Antibody Fv variants against a fruit fly acylphosphatase

The target was an acylphosphatase from Drosophilinae, a small enzyme that hydrolyzes acyl phosphates. The site comprised a helical stretch and the loops around it.

Target sequence: MATVHSCEFEVFGKVQGVYFRRHAEMKAKTLGLRGWCMNTADGTVKGYIEGPRTELNLMKEWLRTTGSPASNIVKAEFSEDQEKREYGFKNFHIRPDEPKAKNRRPPNKQNRFGKYESNP

Starting Fv: VH: EVQLVQSGAEVKKPGSSVKVSCKASGGSFSSSGFSWVRQAPGQGLEWMGVIIQILGITDYAQKFQGRVTITADESTSTAYMELSSLRSEDTAVYYCARARVNNDSDGLAYWGQGTLVTVSS VL: NFMLTQPHSVSESPGKTVTISCTRSSGSIGFGSVQWYQQRPGSAPTTVIYRNSERPSGVPDRFSGSIDSSSNSASLTISGLKTEDEADYYCQSYAILSFSLVFGGGTKLTVL

Folding the sequences together gives this model.
Amino acid sequence: MATVHSCEFEVFGKVQGVYFRRHAEMKAKTLGLRGWCMNTADGTVKGYIEGPRTELNLMKEWLRTTGSPASNIVKAEFSEDQEKREYGFKNFHIRPDEPKAKNRRPPNKQNRFGKYESNP
Amino acid sequence: EVQLVQSGAEVKKPGSSVKVSCKASGGSFSSSGFSWVRQAPGQGLEWMGVIIQILGITDYAQKFQGRVTITADESTSTAYMELSSLRSEDTAVYYCARARVNNDSDGLAYWGQGTLVTVSS
Amino acid sequence: NFMLTQPHSVSESPGKTVTISCTRSSGSIGFGSVQWYQQRPGSAPTTVIYRNSERPSGVPDRFSGSIDSSSNSASLTISGLKTEDEADYYCQSYAILSFSLVFGGGTKLTVL
Repeated sequence: MATVHSCEFEVFGKVQGVYFRRHAEMKAKTLGLRGWCMNTADGTVKGYIEGPRTELNLMKEWLRTTGSPASNIVKAEFSEDQEKREYGFKNFHIRPDEPKAKNRRPPNKQNRFGKYESNP
Repeated sequence: EVQLVQSGAEVKKPGSSVKVSCKASGGSFSSSGFSWVRQAPGQGLEWMGVIIQILGITDYAQKFQGRVTITADESTSTAYMELSSLRSEDTAVYYCARARVNNDSDGLAYWGQGTLVTVSS
Repeated sequence: NFMLTQPHSVSESPGKTVTISCTRSSGSIGFGSVQWYQQRPGSAPTTVIYRNSERPSGVPDRFSGSIDSSSNSASLTISGLKTEDEADYYCQSYAILSFSLVFGGGTKLTVL
């Protein structure tokens, strides 16, 4: 039985201003994946993908190694894959850019997809 | 601010060509595409094509394939649209327009003032 | 390739609500986000809705956008209609596997 798999991602490097999000949208839609992606205030691209395991893994490899033609990927981080009974999204879309950090809290030291530390 | 300033109105004879310029300021010239959209009198908006310098691509609407050429000159921050073999139905206002930085999925945020091209005998 | 179909004209009285439809001929309306442009005579278009339902800064909240998968359409709704809203309105989406944009045929809104 095919199930829905999902993960969050963040891609680091020269990934803003190079049509990365547009190519991610094309790739995700070609693979039949759903979710979203977004430019962050830190110069990265973050997002969420969901779909069949094989296509999800193809997308993760693309996010890790390829990206858009003008991009230069330093690294990509992924949350643990989650297994779901049904899709949470109807398509894949590009979200508005993350607001600049007038009141943004400093990043914690944990992986961006991990839980916050319960006791510093 | 992103600003797009187009060349002035032109009157052309059937069978000739027209080249409209679009000078950009206030943003990265090569990081967003330049789309060209025309509007005949009393008619709707019609997408003609786009050049995206950072990707090295040009894409044209099928209706204009073979008659339209879209180019860009980074040294002058200017994009161009040339339409050949003009006919009277090519009489229109021609707009250049750009998306927000590298995000054409949000549509065209910045528009030039338009260039009227009149094709008459 | 797909088309976006809009009614040719709509009219309504000041203070009332009007809805302009935009129906996609093939492929899901949700594949490409939908923008709406307002154009007054002699002027370039300006964005009133992008990404299906978002308003640019300066656009009043009486403008709203939505999509409906069951009818494969987008809608622009203008409530509290004002005479200044009299204009042509265009929906627009994109062909996801190219960089092509597709405009609807446009709707003339008359405010009586």

Every structure here was computed, and every effect on binding was judged from a model's assessment of the interface, with nothing measured. H: and L: mark the antibody's heavy and light chains, each numbered sequentially rather than by an antibody scheme, and residues without a prefix belong to the target.

In the starting model, H:Ile52, H:Ile54 and H:Leu55 of CDR-H2 gathered around Tyr19. CDR-H3 reached Gly17, Arg21 and Arg22, while CDR-L3 lay along the helix from Arg22 to Lys29. This design was the first baseline.

The first candidate changed H:serine 31 to asparagine in CDR-H1 and H:valine 101 to aspartate in CDR-H3, for a predicted gain. Both original residues had only grazed the target. H:Asn31 made a hydrogen bond to the Gly17 backbone, and H:Asp101 put a negative charge near Arg21, though with little contact. Elsewhere, L:Gly30 gained a backbone hydrogen bond to Lys29, and L:Arg51 lost its bond to the Ile94 backbone. Either mutation could have been responsible, and both entered the baseline.

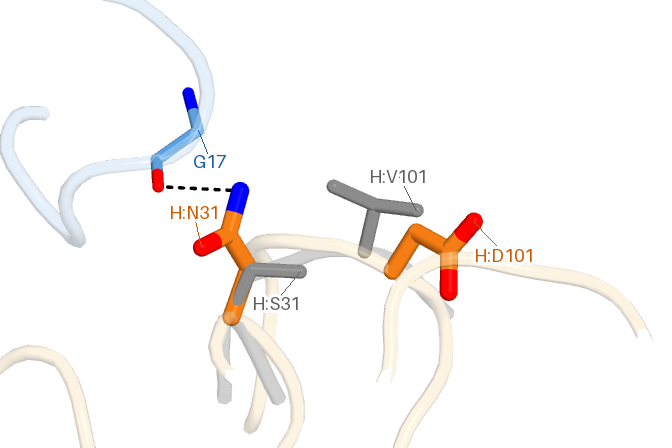
H:serine 31 to asparagine and H:valine 101 to aspartate near Gly17, with old side chains gray, new ones orange and target residues blue. These views use one predicted model apiece and draw its polar contacts as dashes; a bond that most other predictions lack is treated as absent in the text.

Changing H:isoleucine 52 to tyrosine together with H:serine 105 to glycine made predicted binding far weaker. H:Ile52 had rested against Tyr19, while H:Ser105 in CDR-H3 had brushed Arg22, Glu25 and Ile94. The variant could not be placed reliably on the target. A larger ring may have crowded Tyr19, or glycine may have loosened the loop, but the two effects were not separated.

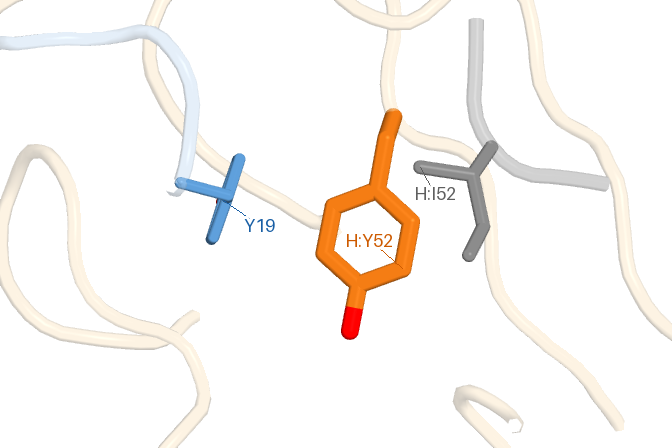
H:isoleucine 52 to tyrosine beside Tyr19.

The next pair, H:serine 105 to tryptophan and L:tyrosine 94 to glutamine, was strongly disfavored by the calculation. In CDR-L3, L:Tyr94 had lain against Arg22 and hydrogen-bonded to Glu25, and the new complex had no dependable geometry. Glutamine can form hydrogen bonds but lacks a ring to support an arginine, and tryptophan may have been too big for the serine's space. Either could explain the loss.

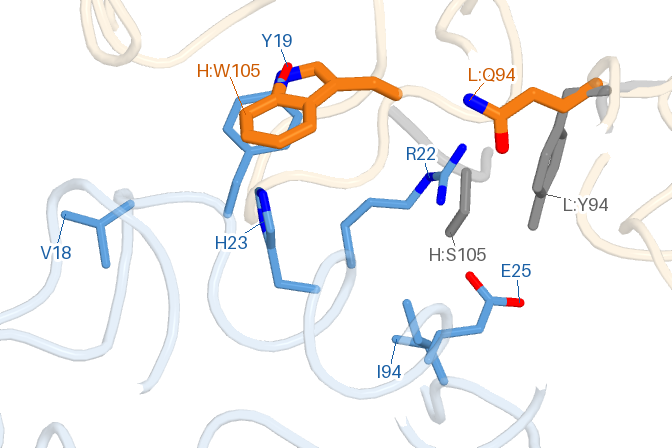
H:serine 105 to tryptophan and L:tyrosine 94 to glutamine, overlaid on the baseline pose near Tyr19, Arg22, Glu25 and Ile94.

Mutating L:phenylalanine 31 to leucine in CDR-L1 and L:glutamate 54 to lysine in CDR-L2 brought a large predicted loss. L:Phe31 had made a backbone hydrogen bond to Lys29, whereas L:Glu54 had no consistent target contact. The modelled arrangement became uncertain, so contacts offered no explanation. Reversing a charge may have been unhelpful against a site rich in basic residues, although the leucine could also have contributed.

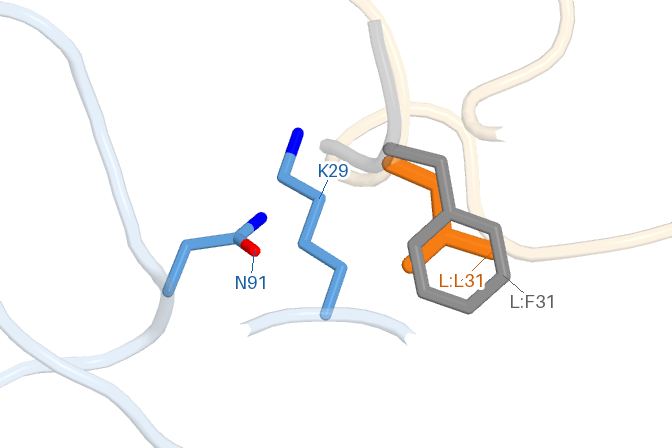
L:phenylalanine 31 to leucine near Lys29 and Asn91.

With H:leucine 55 to valine, predicted binding was weaker. Valine touched Tyr19, His23 and Pro69 just as leucine had, but the L:Gly30 bond to Lys29 and the contact of L:Ile96 with Met26 disappeared. The shorter, beta-branched side chain plausibly filled the same patch less snugly.

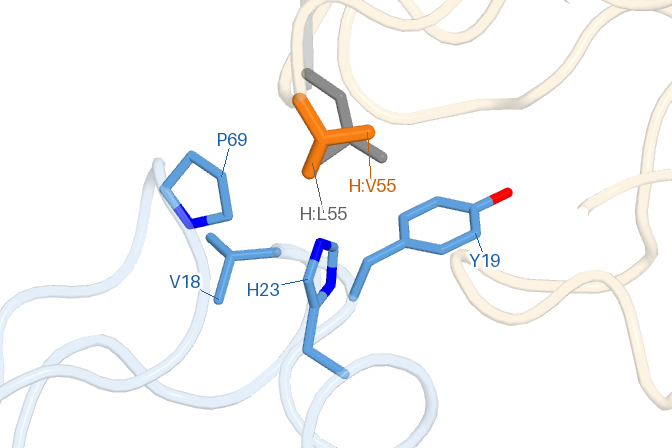
H:leucine 55 to valine among Val18, Tyr19, His23 and Pro69.

Changing L:phenylalanine 31 to arginine left predicted binding about the same. The backbone hydrogen bond to Lys29 survived, as might be expected of an interaction that needs no particular side chain. The position evidently tolerated a long, charged residue in place of the ring, but the baseline kept phenylalanine.

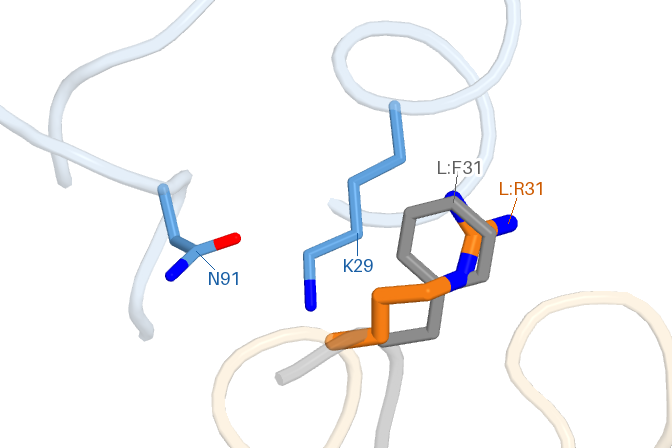
L:phenylalanine 31 to arginine near Lys29 and Asn91.

In CDR-H3, H:aspartate 104 to phenylalanine produced a large predicted loss. The aspartate had leaned on Tyr19 and Arg22 and formed a salt bridge with the latter. With phenylalanine, the model found no convincing placement. The likely cause was exchanging the arginine's charge partner for a bulky, neutral ring.

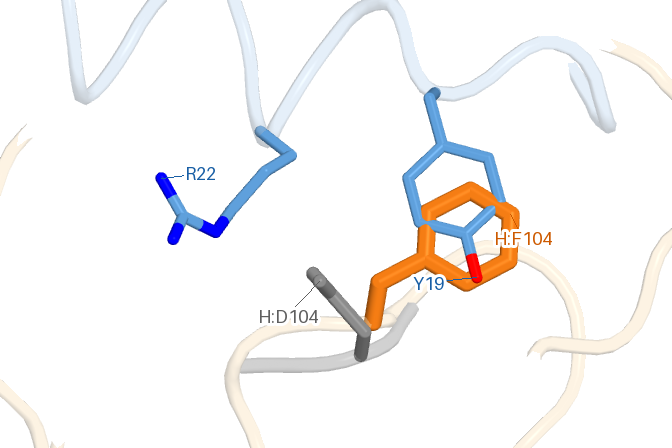
H:aspartate 104 to phenylalanine, superimposed on the baseline pose beside Tyr19 and Arg22.

Next door, H:asparagine 103 to tryptophan was disfavored by the calculation. Asparagine had made glancing contact with Arg21 and Ile94, and tryptophan did little more with Tyr19 and Arg21. The indole apparently added bulk without finding a surface to bury against, though these light contacts did not fully explain the loss.

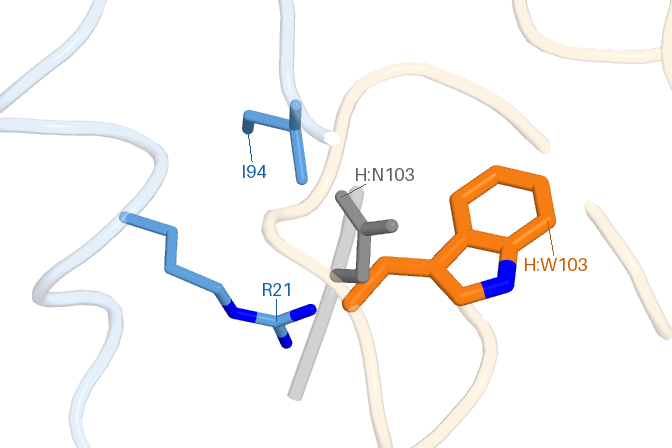
H:asparagine 103 to tryptophan near Arg21 and Ile94.

The candidate taking L:glycine 30 to arginine in CDR-L1 showed weaker predicted binding. Arginine settled against Asn91, but the backbone hydrogen bond to Lys29 was gone. H:Asp104 also lost contact with Tyr19, as did L:Ile96 with Met26. Glycine permits backbone shapes that other residues resist, so replacing it may have shifted the loop.

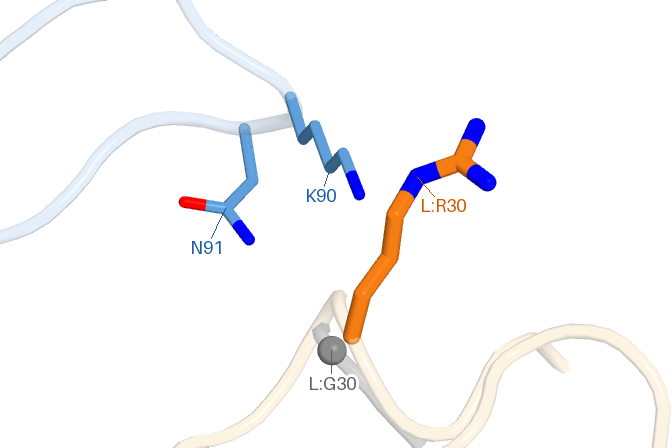
L:glycine 30 to arginine beside Lys90 and Asn91.

Combining H:asparagine 103 to glycine with H:serine 105 to valine gave far weaker predicted binding. Neither original residue had much contact with the target, yet the variant had no trustworthy bound arrangement. Because these positions flank H:Asp104, added flexibility on one side or branching on the other may have disturbed its approach to Arg22.

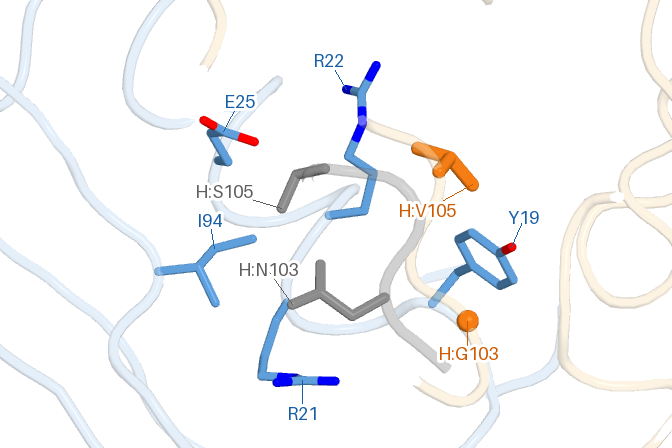
H:asparagine 103 to glycine and H:serine 105 to valine, overlaid on the baseline pose near Arg21, Arg22, Glu25 and Ile94.

In CDR-L2, L:arginine 51 to lysine was a predicted loss. Arginine had skimmed Ile94, Arg95 and Pro96. Lysine sat more firmly against Arg95 and Pro96 but brought its positive charge close to Arg21. Meanwhile L:Ser69 gained a hydrogen bond to Lys90, and L:Gly30 lost its bond to Lys29. Repulsion from Arg21 may have outweighed the added contacts.

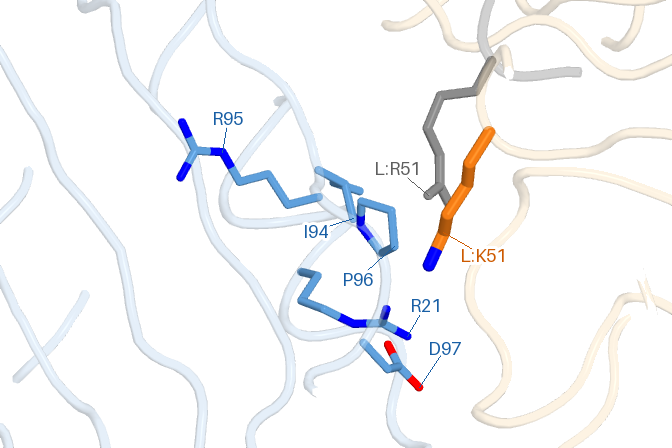
L:arginine 51 to lysine with Arg21, Ile94, Arg95 and Pro96.

Changing H:asparagine 102 to aspartate in CDR-H3 made predicted binding stronger. Asparagine had contacted Gly17 and made a backbone hydrogen bond to Arg21. Aspartate nestled against Gly17 and Tyr19, hydrogen-bonded to the backbone of Gly17, Val18 and Tyr19, and formed a salt bridge with Arg21. Backbone NH groups beside an arginine make a classic anion site, which probably explains the preference.

The mutation joined the baseline, and L:Arg51 now rested on Pro96. H:Asp104 lost contact with Tyr19, L:Gly30 its bond to Lys29 and L:Ile96 its contact with Met26, suggesting that those losses alone had not decided the earlier candidates.

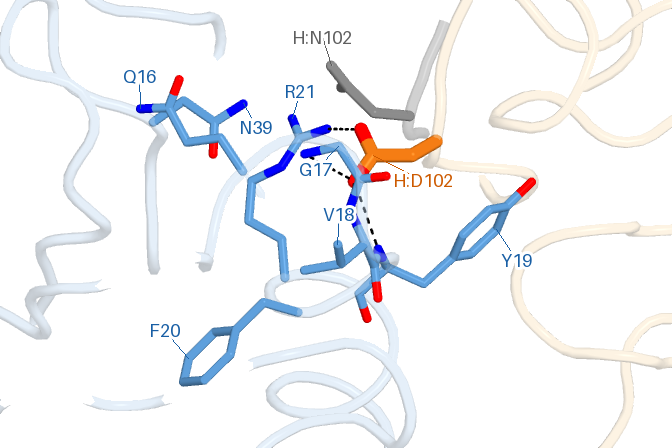
H:asparagine 102 to aspartate beside Gly17, Val18, Tyr19 and Arg21.

Lengthening H:aspartate 102 to glutamate was strongly disfavored by the calculation. Glutamate kept the Arg21 salt bridge and the packing against Gly17 and Tyr19, but its hydrogen bonding to the backbone reached only Gly17. H:Asp101 lost a salt bridge it had by then formed with Arg21, along with its proximity to the like-charged Asp97, and H:Asp104 stopped packing against Arg22. New contacts from H:Asn31 to Tyr19 and H:Asn103 to Arg21 did not compensate. The extra methylene probably pushed the carboxylate out of register with the loop.

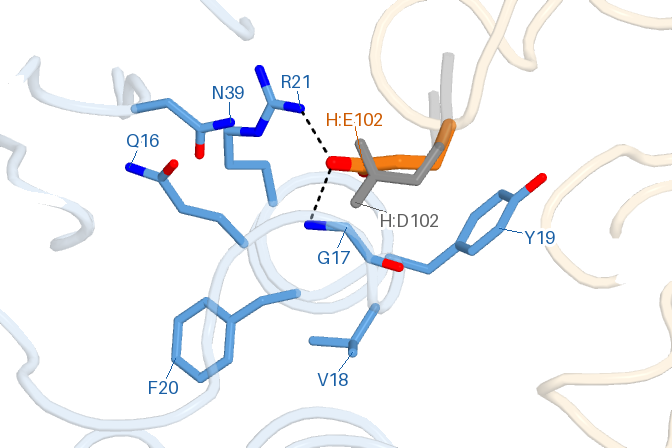
H:aspartate 102 to glutamate beside Gly17, Val18, Tyr19 and Arg21.

Taking H:aspartate 104 to leucine caused a large predicted loss. Where aspartate had touched Arg22 and paired with its charge, leucine left the complex poorly defined. Leucine is much nearer aspartate in shape than phenylalanine is, so this result pointed to the missing carboxylate as the shared problem.

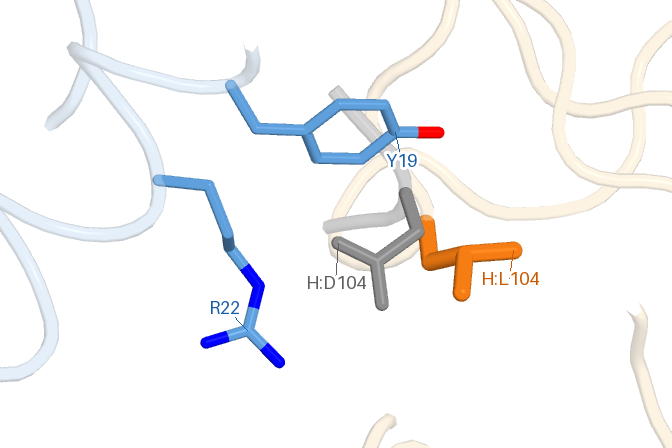
H:aspartate 104 to leucine, superimposed on the baseline pose beside Tyr19 and Arg22.

At the same position, H:aspartate 104 to glutamate was favored by the calculation and became part of the baseline. Both the packing and the salt bridge with Arg22 remained. In addition, H:Asn103 settled against Arg22 and Ile94, and L:Phe31 against Lys29. The longer side chain may have preserved the charge pair while letting its neighbors sit closer.

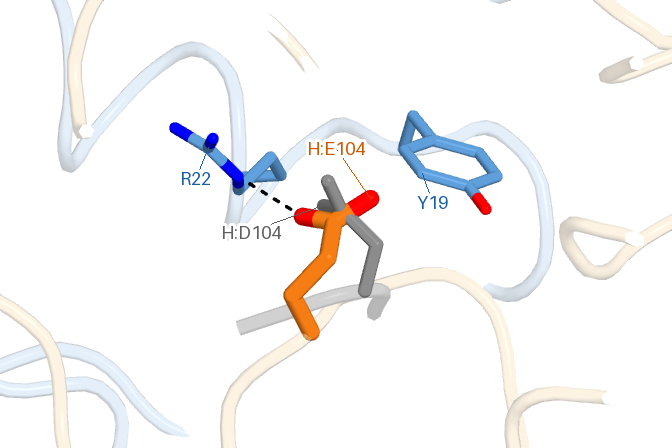
H:aspartate 104 to glutamate beside Tyr19 and Arg22.

With L:phenylalanine 99 to isoleucine in CDR-L3, predicted binding was far weaker. The ring had spanned Tyr19 and Met26, whereas isoleucine held no lasting contact. H:Glu104 picked up Tyr19 and L:Ile96 picked up Met26, but H:Asn103 lost its packing with Arg22, L:Tyr94 its packing with Glu25, and L:Arg51 a hydrogen bond to the Ile94 backbone. Hydrophobicity seemed insufficient without the ring's reach and flat face.

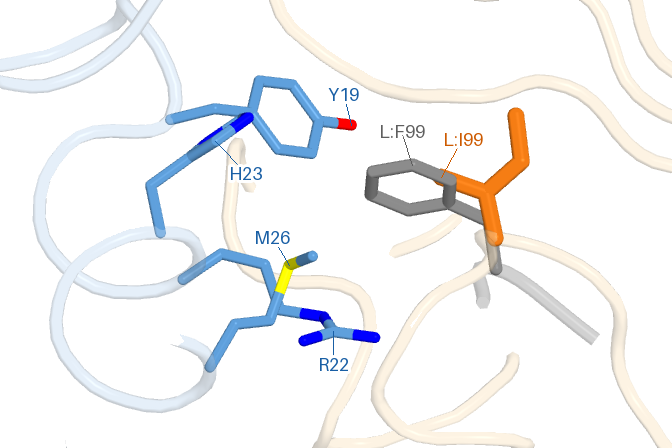
L:phenylalanine 99 to isoleucine among Tyr19, Arg22, His23 and Met26.

The best design overall carried H:Asn31, H:Asp101, H:Asp102 and H:Glu104. Its interface was modelled with confidence, and its predicted binding was far stronger than that of the starting Fv.

Final Fv: VH: EVQLVQSGAEVKKPGSSVKVSCKASGGSFSNSGFSWVRQAPGQGLEWMGVIIQILGITDYAQKFQGRVTITADESTSTAYMELSSLRSEDTAVYYCARARDDNESDGLAYWGQGTLVTVSS VL: NFMLTQPHSVSESPGKTVTISCTRSSGSIGFGSVQWYQQRPGSAPTTVIYRNSERPSGVPDRFSGSIDSSSNSASLTISGLKTEDEADYYCQSYAILSFSLVFGGGTKLTVL

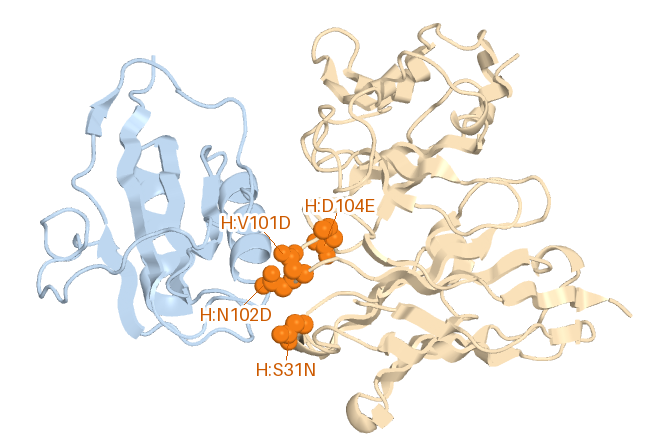
The whole final complex, with the target pale blue, the binder pale orange and side chains that differ from the start as orange spheres.

For this target, the predictions favored an acidic CDR-H3 facing Arg21 and Arg22, with side-chain length matched to each position. That meant aspartate at H:102 for the backbone of Gly17 to Tyr19, and an acid at H:104, preferably glutamate, for Arg22. H:Asn31 and H:Asp101 were favored as a pair. Around these charges, the calculation preferred leucine at H:55 against Tyr19 and His23, phenylalanine at L:99 across Tyr19 and Met26, glycine at L:30 and arginine at L:51. H:Ile52 and L:Tyr94 also carried modelled contacts, although neither was changed alone.

The predictions argued against hydrophobic residues at H:104, glutamate at H:102, tryptophan at H:103, shorter side chains at H:55 or L:99, and a lysine close to Arg21. Every pair that replaced H:Ser105 also fared much worse, so keeping that serine was the cautious choice.